Scientist: The target is a macro domain-containing protein: MIFVFGSNLAGRHGKGAALHARQTYGAKYGVGVGPTGRAYAIPTKDEQIRTLPLECIAPYVTDFLAYARDNPHLEFAVTRIGCGLAGYMDVQIAPMFKAAPENCHLPDGWRSTHR

The starting nanobody is: EVQLVESGGGLVQPGGSLTLSCAASGFTGTFYVMAWYRQAPGKKRELVAYILSSGDADYMKSVKGRFTISRDNAKNSVYLQMNSLRAEDTAVYYCAAVTRTSFKVYWGQGTLVTVSS

This is the structural model for those sequences.
Amino acid sequence: MIFVFGSNLAGRHGKGAALHARQTYGAKYGVGVGPTGRAYAIPTKDEQIRTLPLECIAPYVTDFLAYARDNPHLEFAVTRIGCGLAGYMDVQIAPMFKAAPENCHLPDGWRSTHR
Amino acid sequence: EVQLVESGGGLVQPGGSLTLSCAASGFTGTFYVMAWYRQAPGKKRELVAYILSSGDADYMKSVKGRFTISRDNAKNSVYLQMNSLRAEDTAVYYCAAVTRTSFKVYWGQGTLVTVSS
Repeated sequence: MIFVFGSNLAGRHGKGAALHARQTYGAKYGVGVGPTGRAYAIPTKDEQIRTLPLECIAPYVTDFLAYARDNPHLEFAVTRIGCGLAGYMDVQIAPMFKAAPENCHLPDGWRSTHR
Repeated sequence: EVQLVESGGGLVQPGGSLTLSCAASGFTGTFYVMAWYRQAPGKKRELVAYILSSGDADYMKSVKGRFTISRDNAKNSVYLQMNSLRAEDTAVYYCAAVTRTSFKVYWGQGTLVTVSS
């Protein structure tokens, strides 16, 4: 199970899901984007821990979905990225994941289990 | 100004049904997302269901199969058909709408649904 978490671009992983990713899933300090250990970092904050605009987050989610499609034998546990300290609402983030492949396990309410 | 107005709440017995409606006014165009949230006393407001302008919808697990969200893009309206209601569904239900470009969220005032014998 790959832990998918909201990060900052500097990869500081100091609080919340990012700290959990570092402590439990081997996410490396300094890696703020993409696969790292048994985790995957989706940036929601910049290098100064300021919240990224949704327009900036969306392409990183697209990159994650492509990675998930390219690795159908892996399973991904997706957290509510952007909805914690970054301050976004589920309805702003969840639609970015609508095309997620079946190996992505999304938060409750983000996707029907099957069509 | 953009206003969202919910209607259709009320008192219903367990196993019963209600239809919630929400109409948006003061907005030109089509919202990217329309959604229903709910909040029970002492609990956080939680997403119940959302629907995209395409008609694609998703639901929280506890309501899937019992609730159906739909929308009318021409009327900027969203609906929630609630069937097989349970005491745990008792909450204030809020309509939400999200704009396409800025992702701004507009909220309604809420409508109370009480499921009780």

Colleague: All structures and binding changes here are computed predictions, not measurements.

Scientist: With each chain numbered sequentially, the binder's Asp58 in CDR2 rests against target Trp110 and Arg111 and hydrogen-bonds to the Ser112 backbone. How does D58E look for binding?

Colleague: Unremarkable, with predicted binding about unchanged. The longer glutamate keeps those contacts and adds a hydrogen bond to target Ser112, apparently worth little. The starting design remains our template, the best so far.

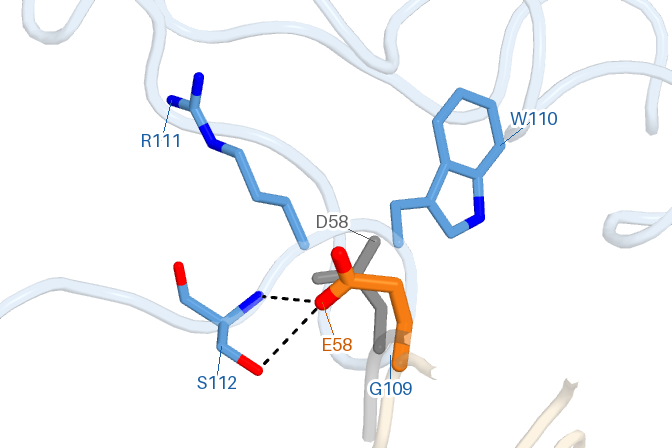
D58E beside target Gly109 to Ser112, with the old side chain gray, the new one orange and target residues blue. The close-ups each come from a single predicted structure, whose polar contacts are dashed; the text follows the consensus of the predictions, so the two can differ.

Scientist: In CDR3, Val105 touches target Gln92. What is the impact of V105I on binding strength?

Colleague: Predicted strength increases, so this becomes the template. Isoleucine reaches target Met89 as well as Gln92, while binder Leu47 and Tyr50 gain contact with target Val91, and binder Val98 with target Gln92. The extra carbon probably makes the hydrophobic fit snugger.

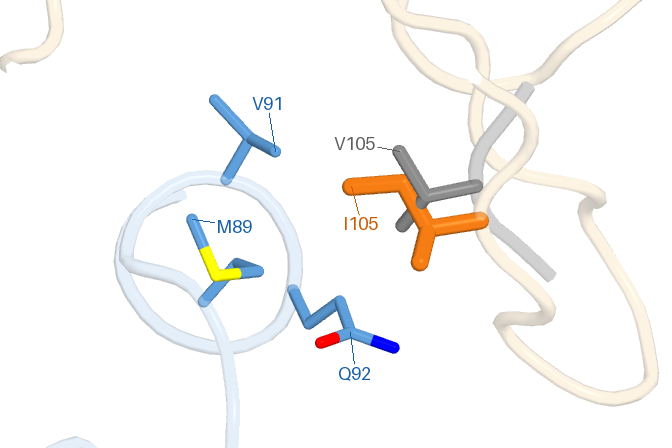
V105I with target Met89, Val91 and Gln92.

Scientist: Tyr32 in CDR1 lies on target Pro95. In CDR2, Tyr50 contacts target Val91, Ala94 and Trp110, hydrogen-bonding to the Trp110 backbone, and Asp56 touches target Lys98. Does a candidate with Y32F, Y50L and D56E gain or lose affinity?

Colleague: It loses a great deal of predicted affinity, and the template stays. No reliable bound structure emerges. Losing the ring and hydroxyl of binder Tyr50 is a plausible cause, but the edits cannot be separated.

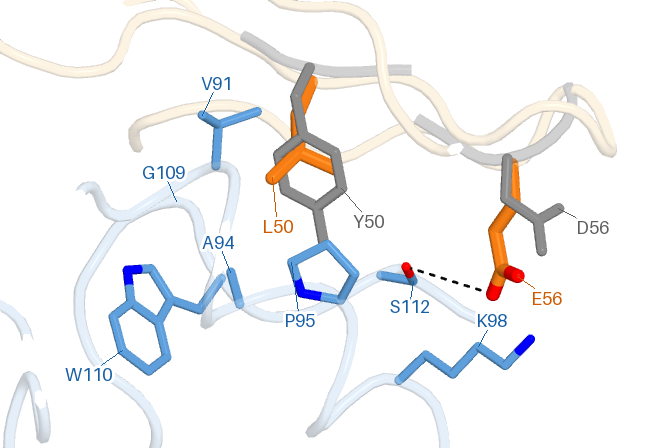
Y50L and D56E near target Val91, Ala94, Lys98 and Trp110.

Scientist: Phe103 in CDR3 leans on target Leu54, and its backbone hydrogen-bonds to target Gln92. In which direction does F103P push binding?

Colleague: Sharply downward in the prediction, and the binder can no longer be placed with confidence. Proline lacks a backbone NH and restricts loop shape, so it may break that hydrogen bond while also giving up the ring's packing. Phenylalanine stays.

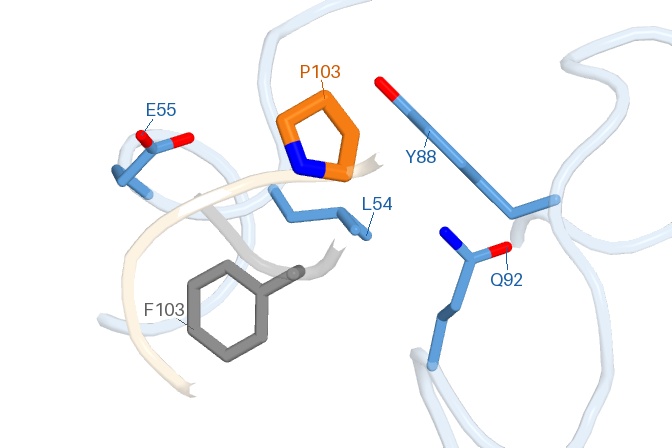
F103P laid onto the template's pose, near target Leu54, Glu55, Tyr88 and Gln92.

Scientist: Binder Tyr32 contacts target Pro95, while Tyr59 in CDR2 only grazes target Gly109. Would Y32F with Y59F improve, impair or maintain binding?

Colleague: It is predicted to impair binding, so both tyrosines stay. Each edit removes just a hydroxyl, suggesting that at least one matters, but the bound arrangement is uncertain and the contacts don't explain the loss.

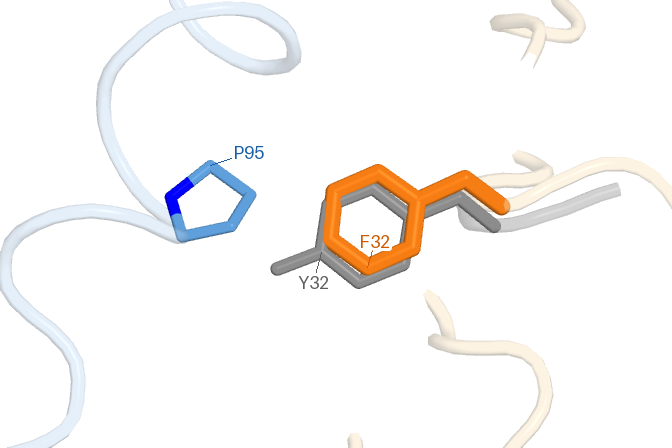
Y32F beside target Pro95.

Scientist: Binder Tyr50 covers target Val91, Ala94 and Trp110. Its CDR2 neighbour Leu52 touches target Pro95 and shares target Lys98 with binder Asp56. Are Y50L, L52D and D56Y together harmful or helpful to the complex?

Colleague: Very harmful by prediction, with no dependable pose, and none is kept. Putting a charge against target Pro95 could be costly, as could removing the ring at binder position 50 or the acid near target Lys98.

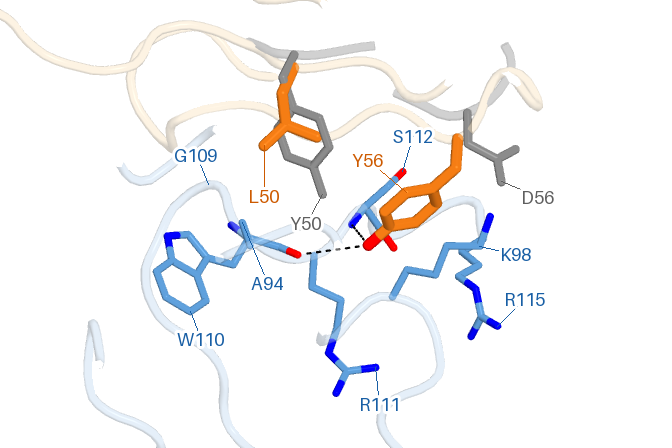
Y50L and D56Y near target Ala94, Lys98, Trp110 and Arg115.

Scientist: How do Y32V, Y50F and F103A look together? The original rings meet target Pro95, the patch around Trp110, and Leu54, respectively.

Colleague: Poor; predicted binding deteriorates greatly, and the template stands. There is no trustworthy structure to inspect. Valine and alanine offer less packing surface, and phenylalanine cannot make tyrosine's hydrogen bond, so several losses may add up.

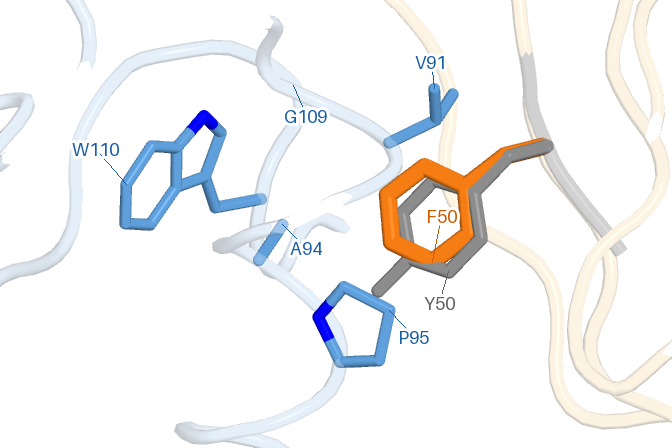
Y50F with target Val91, Ala94, Pro95, Gly109 and Trp110.

Scientist: Binder Asp58 sits along target Trp110 to Ser112, and binder Phe103 meets target Leu54 and Gln92. What impact does D58E with F103L have?

Colleague: Computed binding strength increases, and both edits enter the template. Glu58 adds a hydrogen bond to target Ser112 and a salt bridge to Arg115, while Leu103 preserves the phenylalanine's contacts. Binder Tyr37 gains a hydrogen bond to target Asp90, and binder Leu47 trades target Val91 for Asp90 and Gly109. D58E alone was neutral on the starting design, so the leucine or the combination may be responsible.

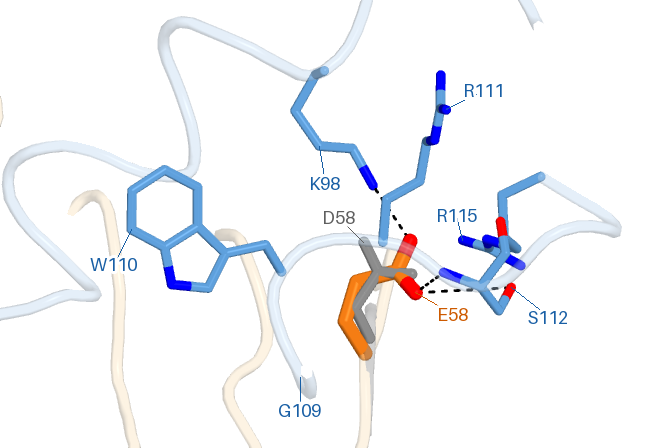
D58E near target Trp110, Arg111, Ser112 and Arg115.

Scientist: Ala57 in CDR2 has no consistent contact with the target. Does A57Q gain or lose affinity?

Colleague: Neither; predicted affinity is roughly conserved, so the template keeps alanine. Glutamine finds no lasting partner either, which probably explains it, although binder Leu52 loses touch with target Lys98.

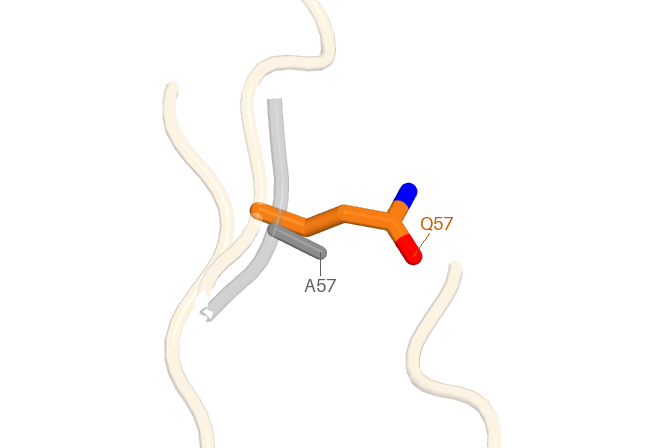
A57Q, with no target residue close enough to be drawn.

Scientist: In the template, Leu52 lies against target Pro95 and Lys98. Which way does L52I push binding?

Colleague: Downward, as modelled, so leucine stays. Isoleucine holds neither contact steadily. It is the same size but branches nearer the backbone, so shape seems to matter here beyond hydrophobicity.

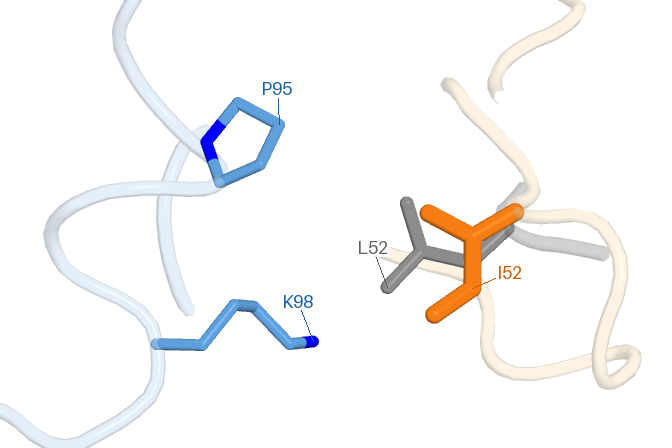
L52I with target Pro95 and Lys98.

Scientist: Ala35 in CDR1 just brushes target Val91, and binder Asp56 now forms a salt bridge with target Arg115. What is your estimate for A35V with D56K?

Colleague: It likely impairs binding severely; the prediction gives no convincing complex, and both edits are dropped. Lysine may be repelled by target Lys98 and Arg115, though crowding by the valine could also contribute.

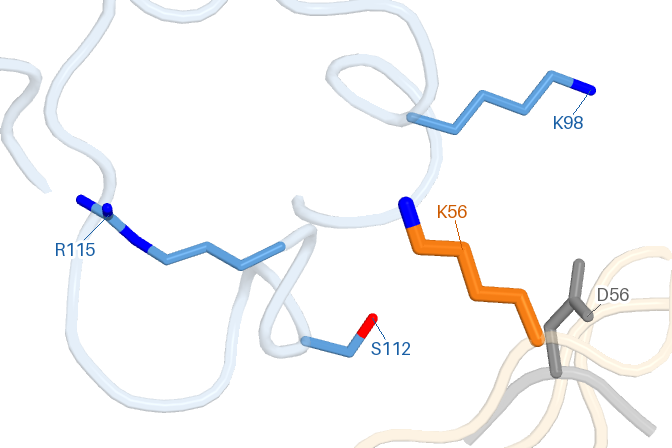
D56K near target Lys98, Ser112 and Arg115.

Scientist: Val33 in CDR1 nestles against target Val91. Is V33F harmful or helpful?

Colleague: Very harmful to predicted binding, so valine stays. The binder's placement becomes uncertain, perhaps because the ring is too bulky to let the surfaces close together.

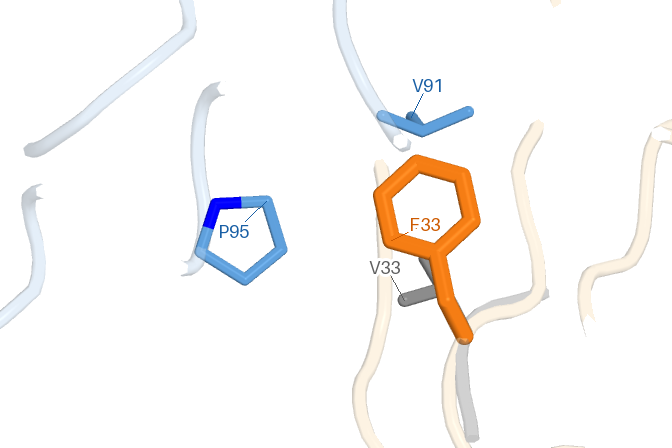
V33F laid onto the template's pose, beside target Val91 and Pro95.

Scientist: Binder Glu58 touches target Trp110 and Arg111, hydrogen-bonds to Ser112 and pairs with Arg115. How does E58Y look?

Colleague: Promising: predicted binding improves, making this the template. Tyrosine gives up those polar bonds and lies along target Trp110, Arg111 and Ser112. Binder Tyr32 gains a hydrogen bond to target Lys98, the binder's Ala57 backbone gains one to target Ser112, and binder Met60 meets target Asp108. These gains apparently outweigh the losses, which include binder Tyr37's hydrogen bonds to target Asp90 and Val91.

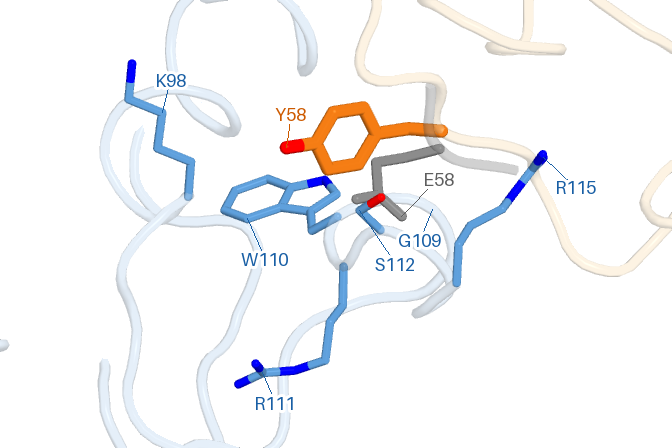
E58Y near target Lys98, Trp110, Arg111, Ser112 and Arg115.

Scientist: Binder Tyr32 and Leu52 both touch target Pro95, with the tyrosine also bonding to target Lys98. Ser102 in CDR3 skims target Leu54. What is the impact of Y32F, L52W and S102R?

Colleague: Expected binding strength falls steeply, with no credible pose, and the template is unchanged. The missing hydroxyl or either bulky replacement could be responsible.

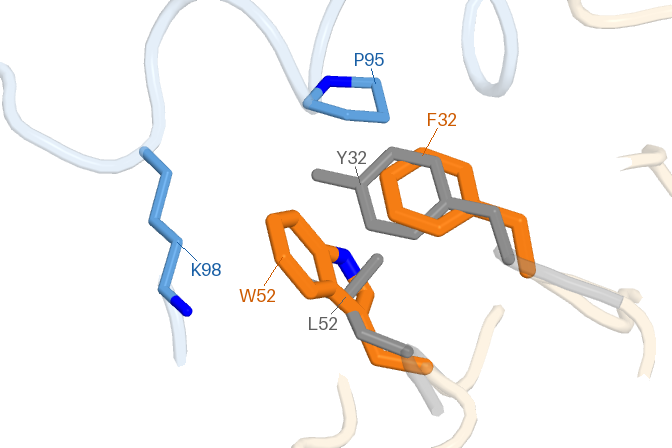
L52W and Y32F with target Pro95 and Lys98.

Scientist: Binder Tyr50 now contacts target Val91 and Ala94, binder Tyr58 spans target Trp110 to Ser112, and binder Ser102 hardly reaches target Leu54. Does a candidate with Y50F, Y58M and S102T gain or lose affinity?

Colleague: It loses predicted affinity and is set aside. Phe50 keeps its packing, but Met58 misses target Trp110 and Thr102 has no stable contact. The hydrogen bonds from binder Tyr32 and Ala57 also disappear. A salt bridge from binder Asp56 to target Lys98 appears but seemingly cannot compensate.

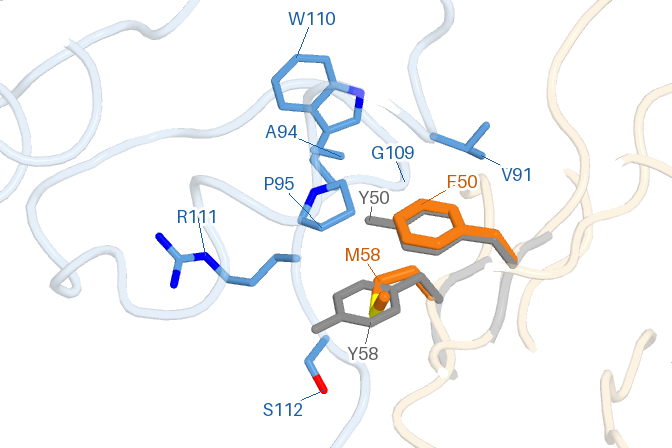
Y58M and Y50F near target Val91, Ala94 and Trp110 to Ser112.

Scientist: The binder's Ala57 backbone bonds to target Ser112, its Tyr58 covers target Trp110 to Ser112, and its Leu103 meets target Leu54 and Gln92. In which direction do A57Q, Y58S and L103F push binding?

Colleague: Upward in the prediction, and all are kept. Gln57 makes a backbone-to-backbone hydrogen bond with target Thr113 and rests on Arg115. Ser58 hydrogen-bonds to the target backbone at Gly109 and Arg111, and Phe103 adds contact with target Met96. Binder Tyr37 regains its bonds to the target backbone, while binder Tyr32 loses its bond to target Lys98 and binder Lys64 leaves target Thr113. The small serine may let the backbones approach, but no edit can take sole credit.

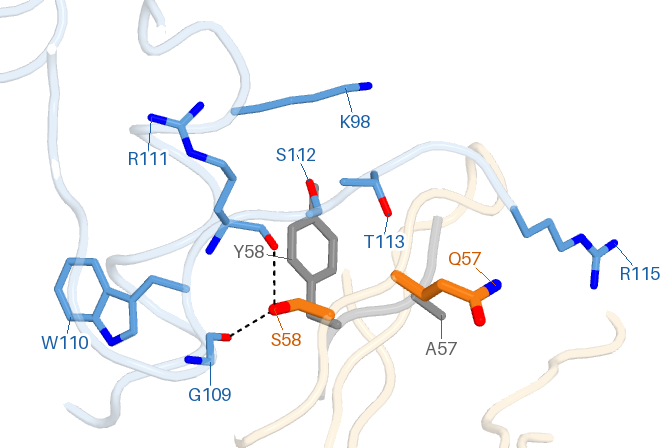
Y58S and A57Q near target Gly109 to Thr113 and Arg115.

Scientist: Which design is best overall?

Colleague: That last candidate, with a confidently modelled interface and far better predicted binding than the start. Its net edits are A57Q, D58S and V105I: EVQLVESGGGLVQPGGSLTLSCAASGFTGTFYVMAWYRQAPGKKRELVAYILSSGDQSYMKSVKGRFTISRDNAKNSVYLQMNSLRAEDTAVYYCAAVTRTSFKIYWGQGTLVTVSS

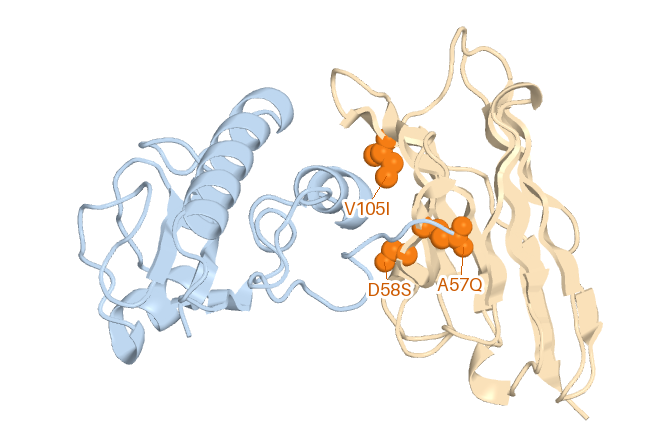
The final complex, with the target pale blue, the binder pale orange and side chains that differ from the start as orange spheres.

Scientist: What does this target want from a binder?

Colleague: The predictions favor closely fitted hydrophobic cover over target Met89, Val91, Ala94 and Pro95. On the binder, that means a small valine at 33, leucine at 52 and isoleucine at 105, supported by Tyr32, Tyr50, Val98 and the framework's Tyr37 and Trp107. Position 103 suits phenylalanine or leucine against target Leu54, with its backbone free to bond to target Gln92.

Along the target loop from Gly109 to Arg115, they favor hydrogen bonds to the backbone, as made by binder Tyr50, Gln57 and Ser58, although position 58 also accepts tyrosine. An acid at binder position 56 complements target Lys98 and Arg115.

They disfavor a bulky ring at 33, isoleucine at 52 and proline at 103. Replacing binder Tyr32 or Tyr50, or making position 56 positive, also looks risky, though that evidence comes only from combined edits.